Our target is the ferredoxin component of the naphthalene 1,2-dioxygenase/salicylate 5-hydroxylase systems: MTQWLDAAAFDEIEDEDVMRFDHGGHTYAIYRVEDNVYASDGLCTHEHVQLSDGLVMGHVIECPKHNGRFDVRDGRPLCAPVCEKLKTYPAKVEGGRILIEV

Our starting binder is a nanobody of 125 residues: EVQLVESGGGVVQPGRSLRLSCAASGFHVSRRSMHWVRQAPGKGLEWIGNIDTGGNTEYNPSLKSLVTISRDDSTNTLYLQMNSLRAEDTAIYYCARARGFKPYPDFDFSLISSWGKGTLVTVSS

Predicted starting complex, target first:
Amino acid sequence: MTQWLDAAAFDEIEDEDVMRFDHGGHTYAIYRVEDNVYASDGLCTHEHVQLSDGLVMGHVIECPKHNGRFDVRDGRPLCAPVCEKLKTYPAKVEGGRILIEV
Amino acid sequence: EVQLVESGGGVVQPGRSLRLSCAASGFHVSRRSMHWVRQAPGKGLEWIGNIDTGGNTEYNPSLKSLVTISRDDSTNTLYLQMNSLRAEDTAIYYCARARGFKPYPDFDFSLISSWGKGTLVTVSS
């Protein structure tokens, strides 16, 4: 069973930014690119570091430690050393709130 | 609306300690890296340190023994503890939210997305 979670206000996150969201013992990263939002697992697949401390450039999230890069839309790795896809979750803005389906 | 409001500044004697506060609204301080920055009269910006989303701190090496950054998530407040204050610590102190960071050796101030208005600390006998 999946459910939609109310993660944050849309105005809480700026364009080309990321924030941490914790729920149910799991960590997520929430991204904004223009007026669209995206969500992924919060930890980098190989380094156990928070992607929410990284840098968003367009639809790319760069890991803070080793500059690993993923596309926020589908989680695909964009650097040769990174081989494991980042799990993503549906996300939307509704009534000024960011919702994610987990 | 994102707001950062610093408080706790004032005139203190050399050698004393001071704790500055930064009350945040419009976002949760635990969800993004938070920073302290200062500007002495007639000088450029100087990065003091940060606390990241995982609670890890990093400090400007020149200030590391004198400062401690902490965060109280229940009150949504960032703190700067300063010890053994000196005349050269006279400055306006700002809290800041950044969309990314390069904490050492070259913090990139262009990554700061939100600034407080600052609080003045004057160290004078």

The site is a patch of strands, loops and short helices on the target. It includes an acidic stretch from D11 to D17, then V18, M19 and R20, and another segment from S52 to V56. Numbering is sequential along each chain and follows no antibody scheme. Nothing here is measured: the structures and binding effects are all computational predictions.

## Round 1: R32S and G100Y

We begin with R32S and G100Y. In CDR1, binder R32 forms a salt bridge with target D17 and hydrogen bonds to the backbone of target V18 and S52. In CDR3, binder G100 grazes target G54.

The binder bearing both is predicted to stick far worse than the starting design. It cannot be placed reliably on the target, and we cannot separate the mutations' effects.

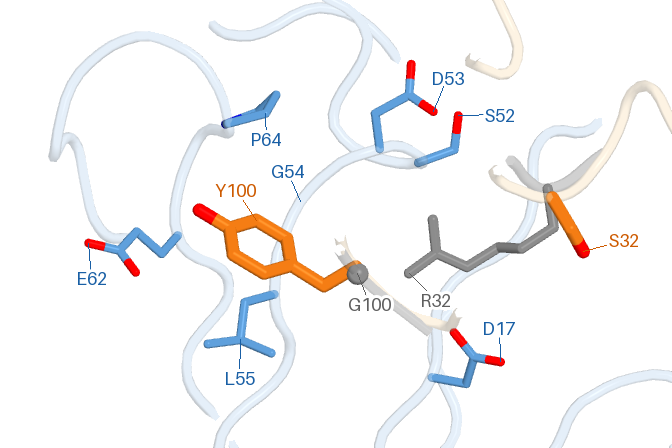
R32S and G100Y, with old side chains in gray, new ones in orange, and target residues including D17, S52 and G54 in blue. Throughout, dashed lines are the polar contacts of just the one model drawn; the text follows the consensus of the predictions, so the two can differ.

## Round 2: R31L

Binder R31 pairs with target E12, hydrogen bonds to the target backbone at A7 and R20, and rests against target M19 and R20.

If R31L is made, binding is likely to be far poorer. No dependable pose emerges, perhaps because leucine offers neither arginine's charge nor its side-chain hydrogen bonds.

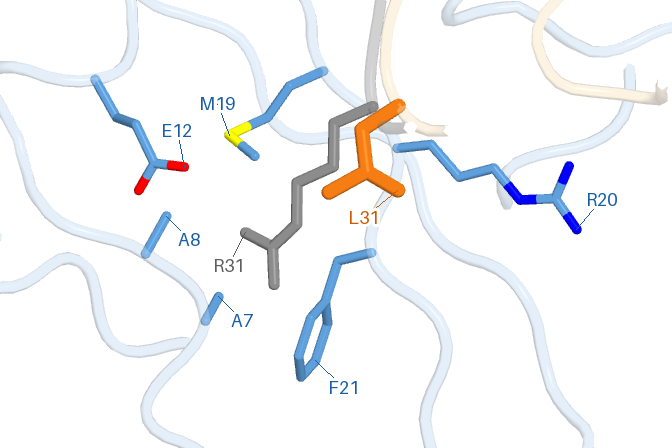
R31L beside target A7, E12, M19 and R20.

## Round 3: R99K

In CDR3, binder R99 forms a salt bridge with target E16 and hydrogen bonds to the target backbone at E16 and V56.

Applied to the running best, R99K is predicted to be roughly binding-neutral. The lysine turns to target E14 and the backbone of D15, apparently an even trade within the acidic stretch. We keep R99.

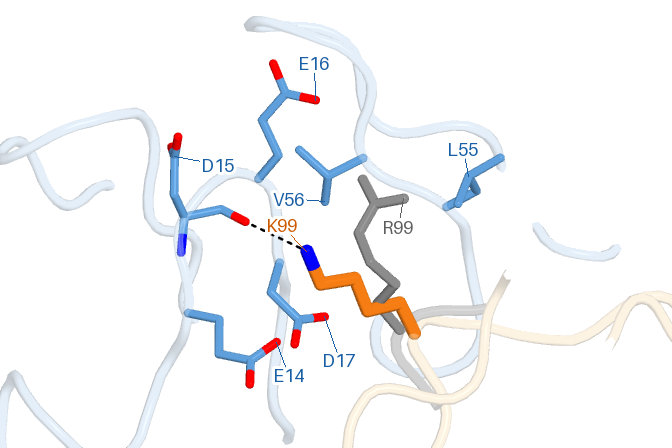
R99K among target E14, D15, E16 and V56.

## Round 4: R31L and R97Q

Now R31L comes with R97Q. Binder R31 pairs with target E12, while binder R97 pairs with target E14 and hydrogen bonds to the backbone of E12.

The binder bearing this pair is expected to stick far worse than the running best. Its placement is uncertain, and since R31L alone already costs so much, we learn little about glutamine.

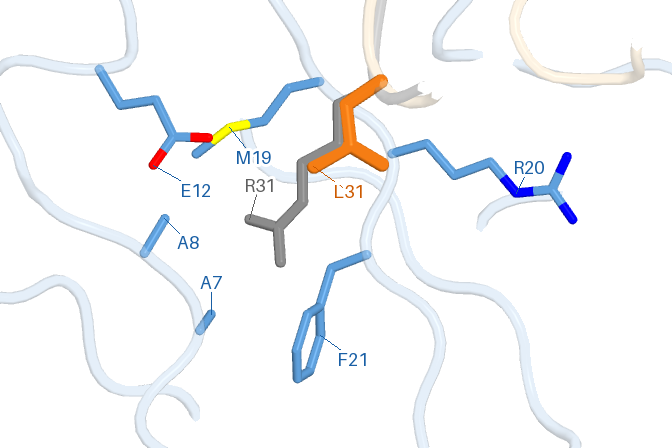
R31L, laid onto the earlier design's pose, near target E12, M19 and R20.

## Round 5: R97K

We stay with binder R97, in CDR3, which holds target E14 and the backbone of target E12.

If R97K is made, binding is likely to be better. The lysine gives up the backbone bond but bridges target D17 as well as E14, and binder H28 gains a hydrogen bond to target E12. The charge may simply sit better among these acids. This becomes the running best.

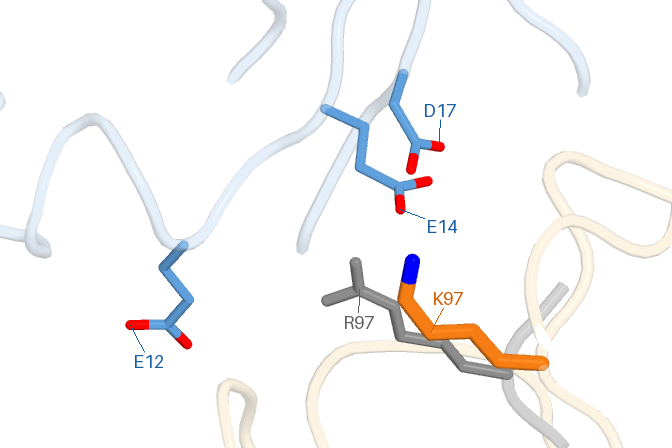
R97K with target E12, E14 and D17.

## Round 6: G54P and R99L

Binder G54, in CDR2, lightly brushes target R20 and D53, and binder R99 holds target E16 and V56.

Applied to the running best, G54P with R99L is predicted to strongly disfavor binding. Proline meets target Q50 and leucine lies against target D17. Replacing a salt bridge with a hydrocarbon beside an acid is a plausible cost, though proline may contribute.

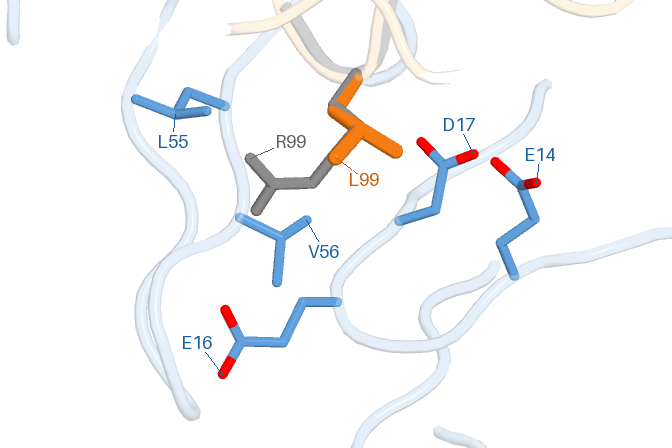
R99L near target E16, D17 and V56.

## Round 7: D52R, T53Y and R99S

Binder D52 sits against the like-charged target D53. Binder T53 nestles among target R20, S52 and D53 with hydrogen bonds to each, and binder R99 pairs with target E16.

The binder bearing D52R, T53Y and R99S is predicted to stick far worse than the running best. There is no trustworthy pose to inspect, but tyrosine may crowd threonine's niche, and serine cannot form the salt bridge.

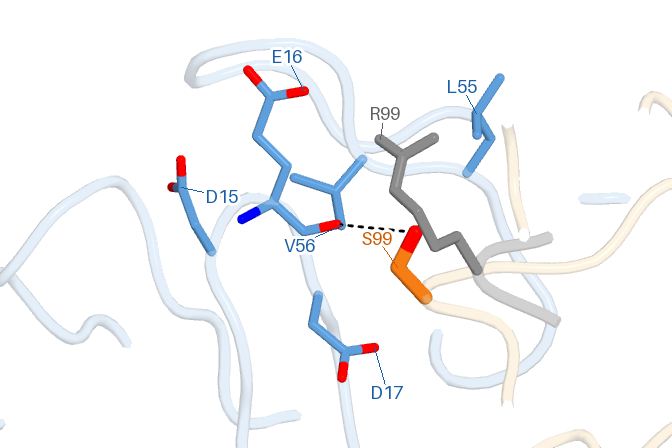
R99S near target D15, E16, D17 and V56.

## Round 8: S114D

Binder S114, at the end of CDR3, makes only glancing contact with target E14.

If S114D is made, binding is likely to be much poorer. The new carboxylate lies close to that of target E14. Binder S113 loses its hydrogen bond to that glutamate, and binder K97 its bridge to target D17. Repulsion at the rim seems to unsettle the neighbors too.

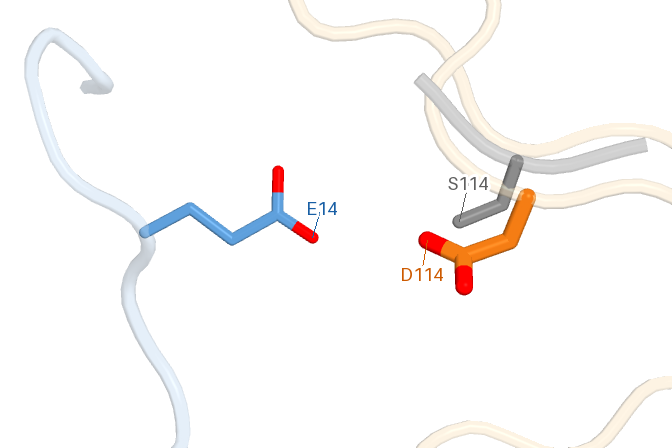
S114D next to target E14.

## Round 9: R31W and G100Y

Binder R31 links target A7, E12 and R20, while binder G100 skims target D53 to L55.

Applied to the running best, R31W with G100Y strongly disfavors predicted binding. Tryptophan lies against target A8, E12 and M19. Tyrosine covers target G54 and L55 and hydrogen bonds to target E62. The added packing apparently cannot replace arginine's polar contacts, although either mutation could be responsible.

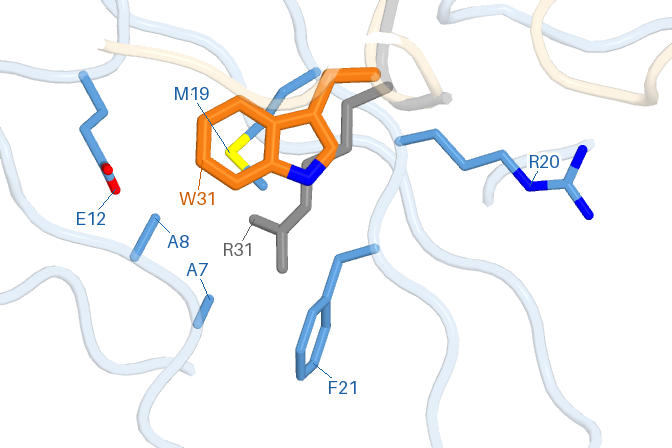
R31W with target A8, E12 and M19.

## Round 10: D52P and F101K

Binder D52 faces the negative charge of target D53, and binder F101 has no lasting contact with the target.

The binder bearing D52P and F101K is predicted to stick better than the running best. Both new residues just graze target D53, with lysine also near target P64. The backbone of binder G54 gains a hydrogen bond to target D53, though binder K97 lets go of target D17. A less negative surface opposite that aspartate at 53 may help, but neither mutation can take sole credit. Both carry forward.

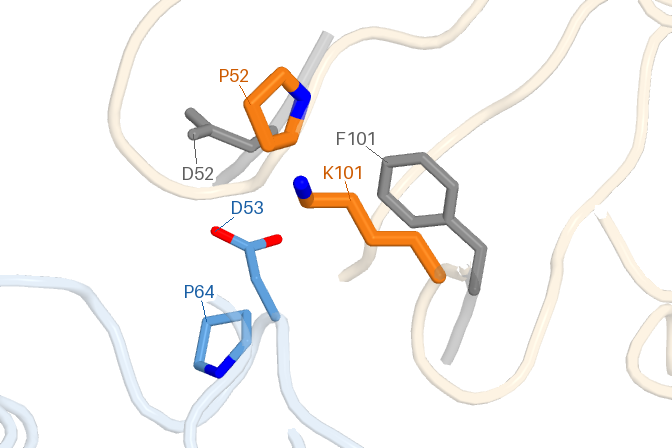
F101K and D52P around target D53 and P64.

## Round 11: K101F and S113D

Binder K101 hovers by target D53 and P64, and binder S113 hydrogen bonds to target E14.

If K101F and S113D are made, binding is likely to be far poorer. The complex is too uncertain for us to read contacts. Both changes make the binder more negative, which probably suits this acidic site badly.

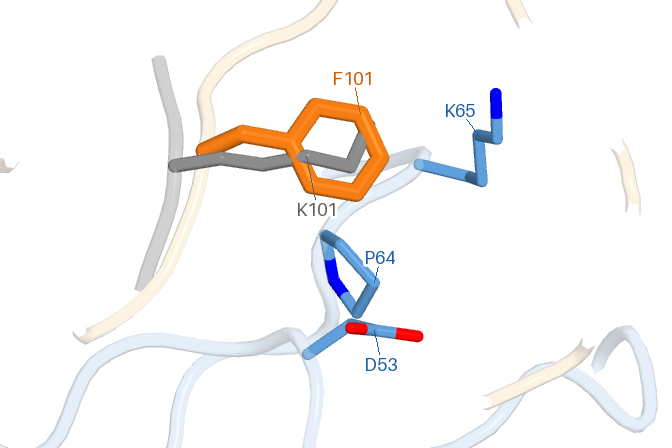
K101F near target D53, P64 and K65.

## Round 12: G54H, K97N and L111Y

The backbone of binder G54 hydrogen bonds to target D53, binder K97 pairs with target E14, and binder L111 brushes target L55.

Applied to the running best, G54H, K97N and L111Y are predicted to disfavor binding heavily. Losing the lysine's charge is one candidate cause, but without a settled pose, contacts cannot tell us.

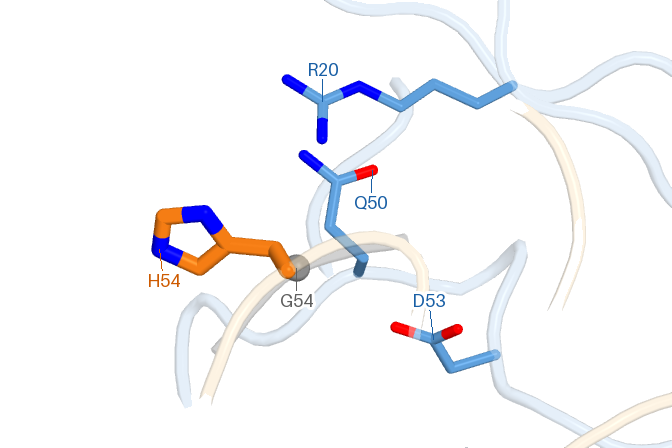
G54H near target R20, Q50 and D53.

## Round 13: S30E, G54Y and S113K

Binder S30 scarcely reaches target R20, while binder G54 and S113 hydrogen bond to target D53 and E14, respectively.

The binder bearing S30E, G54Y and S113K is expected to stick worse than the running best. Glutamate finds no steady partner, tyrosine leans on target Q50, and lysine lies along target E14, bonding to the backbone of D15. These contacts may not make up for the original hydrogen bonds.

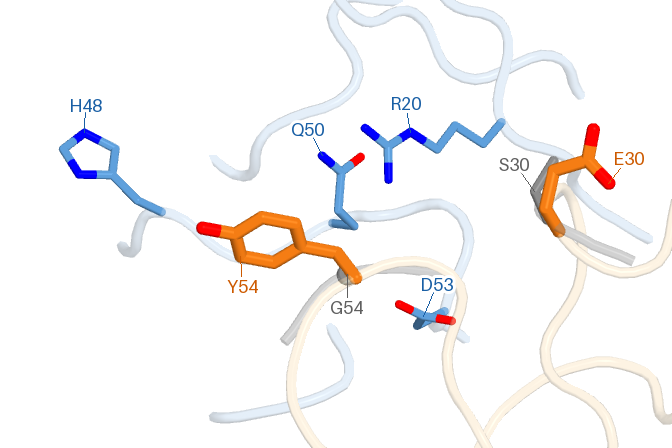
G54Y and S30E with target R20, Q50 and D53.

## Round 14: T53A, G54A and G100T

The hydroxyl of binder T53 bonds to target S52 and D53. Binder G54 bonds to target D53 through its backbone, and binder G100 makes only faint contacts.

If T53A, G54A and G100T are made, binding is likely to be far poorer. The backbone bonds survive, binder A54 meets target Q50, and binder T100 touches little. The missing hydroxyl bonds at binder position 53 are the clearest suspect, though that mutation is not isolated.

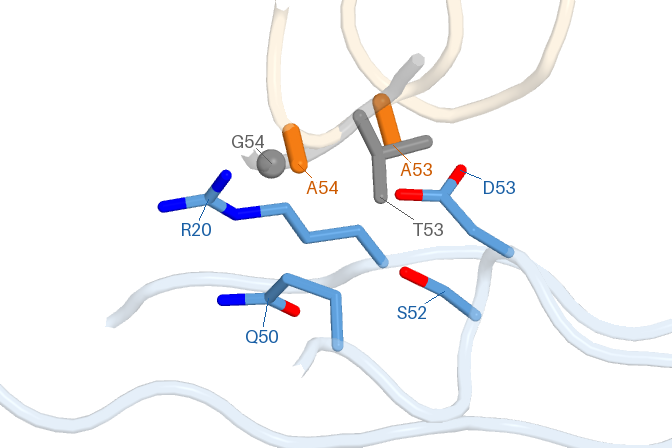
T53A and G54A beside target R20, Q50, S52 and D53.

## Round 15: R32M, G100L and S113G

Binder R32 now pairs with target D17 and rests on target M19. Binder G100 skims the surface, and binder S113 bonds to target E14.

Applied to the running best, R32M, G100L and S113G are computed to disfavor binding. Methionine settles against target I13 and M19, leucine finds no stable contact, and glycine hardly reaches target E14. The hydrophobic packing may only partly repay the lost polar contacts.

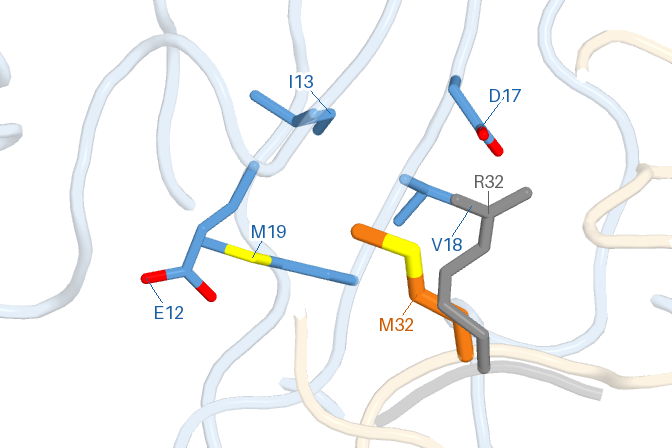
R32M among target I13, D17 and M19.

## Round 16: P52K, G54K and K97A

Binder P52 grazes target D53, binder G54 hydrogen bonds to it, and binder K97 bridges to target E14.

The binder bearing P52K, G54K and K97A is predicted to stick far worse than the running best. It finds no convincing pose despite being more positive overall, which suggests that the placement of charge matters.

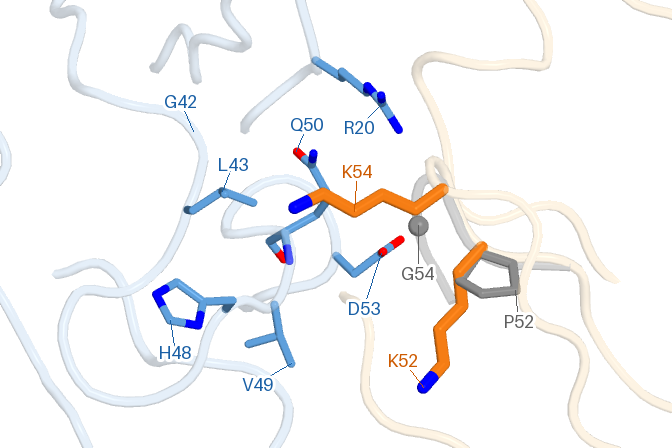
G54K and P52K, laid onto the earlier design's pose, near target R20, Q50 and D53.

## Round 17: P52D, K102F and S113D

Binder P52 lies lightly against target D53, binder K102 has no steady partner, and binder S113 bonds to target E14.

If P52D, K102F and S113D are made, binding is likely to be much poorer. Binder D52 faces target D53 again, and phenylalanine stays unengaged. Binder D113 crowds target E14 and D17, and binder K97 loses its salt bridge, so repulsion in the acidic stretch is a likely contributor.

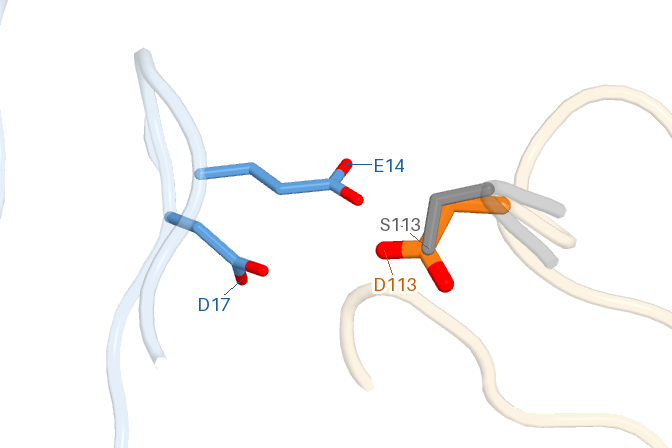
S113D near target E14 and D17.

## Round 18: F27N, P52D and G100T

Binder F27 rests on target E12, binder P52 grazes target D53, and binder G100 brushes target D17, D53 and G54.

Applied to the running best, F27N, P52D and G100T are predicted to favor binding. Asparagine still rests on target E12, aspartate sits by the like-charged target D53, and threonine just reaches target G54. Binder R32 and R99 gain bonds to the target backbone at G54 and V56, respectively, while binder K97 switches from target E14 to D17. The mutated residues' own contacts don't explain the gain, which may come from this reseating. We keep all three.

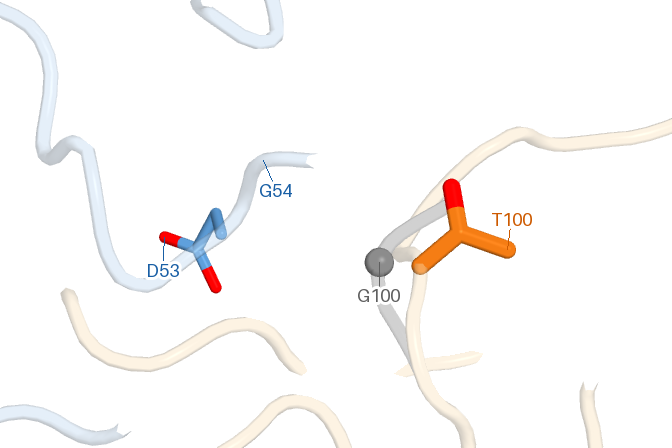
G100T beside target D53 and G54.

## What the predictions favor

The best design overall carries F27N, R97K, G100T and F101K, and is predicted to bind far better than the start, with a confidently modelled interface: EVQLVESGGGVVQPGRSLRLSCAASGNHVSRRSMHWVRQAPGKGLEWIGNIDTGGNTEYNPSLKSLVTISRDDSTNTLYLQMNSLRAEDTAIYYCAKARTKKPYPDFDFSLISSWGKGTLVTVSS

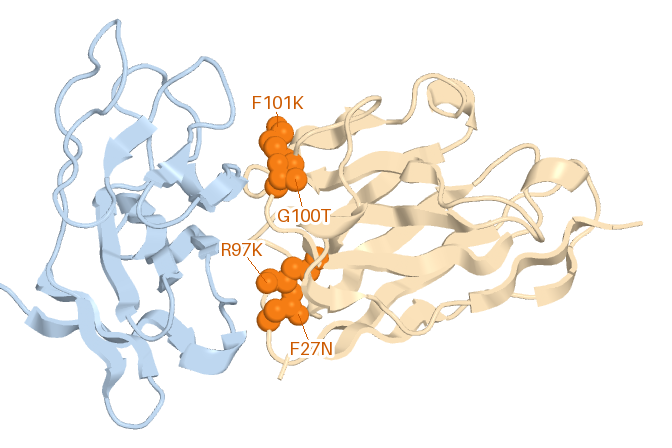
The whole final complex, with the target pale blue, the binder pale orange and the side chains that differ from the start as orange spheres.

The predictions favor long, positive side chains placed along the target's acidic stretch. Binder R31, R32 and R99 also hydrogen bond to the target backbone, with R32 and R99 pairing with target D17 and E16, respectively. Lysine does about as well at binder position 99 and better at 97, the only gain traced to a single mutation.

Around target S52 and D53, the favored designs keep a small hydroxyl side chain at binder position 53 and glycine at 54, with K101 nearby, though all this evidence comes from combined mutations. Binder position 52 accommodates aspartate or proline, and the polar binder residues N27 and T100 are supported only as part of a group.

The predictions argue against acids near target E14, clearly at binder position 114 and probably at 113, where serine serves well. They also argue against uncharged replacements at binder positions 31, 32, 97 and 99, most directly at 31. And they give no reason to add bulk or positive charge indiscriminately: they favor charges that reach a partner while leaving the surrounding hydrogen bonds intact.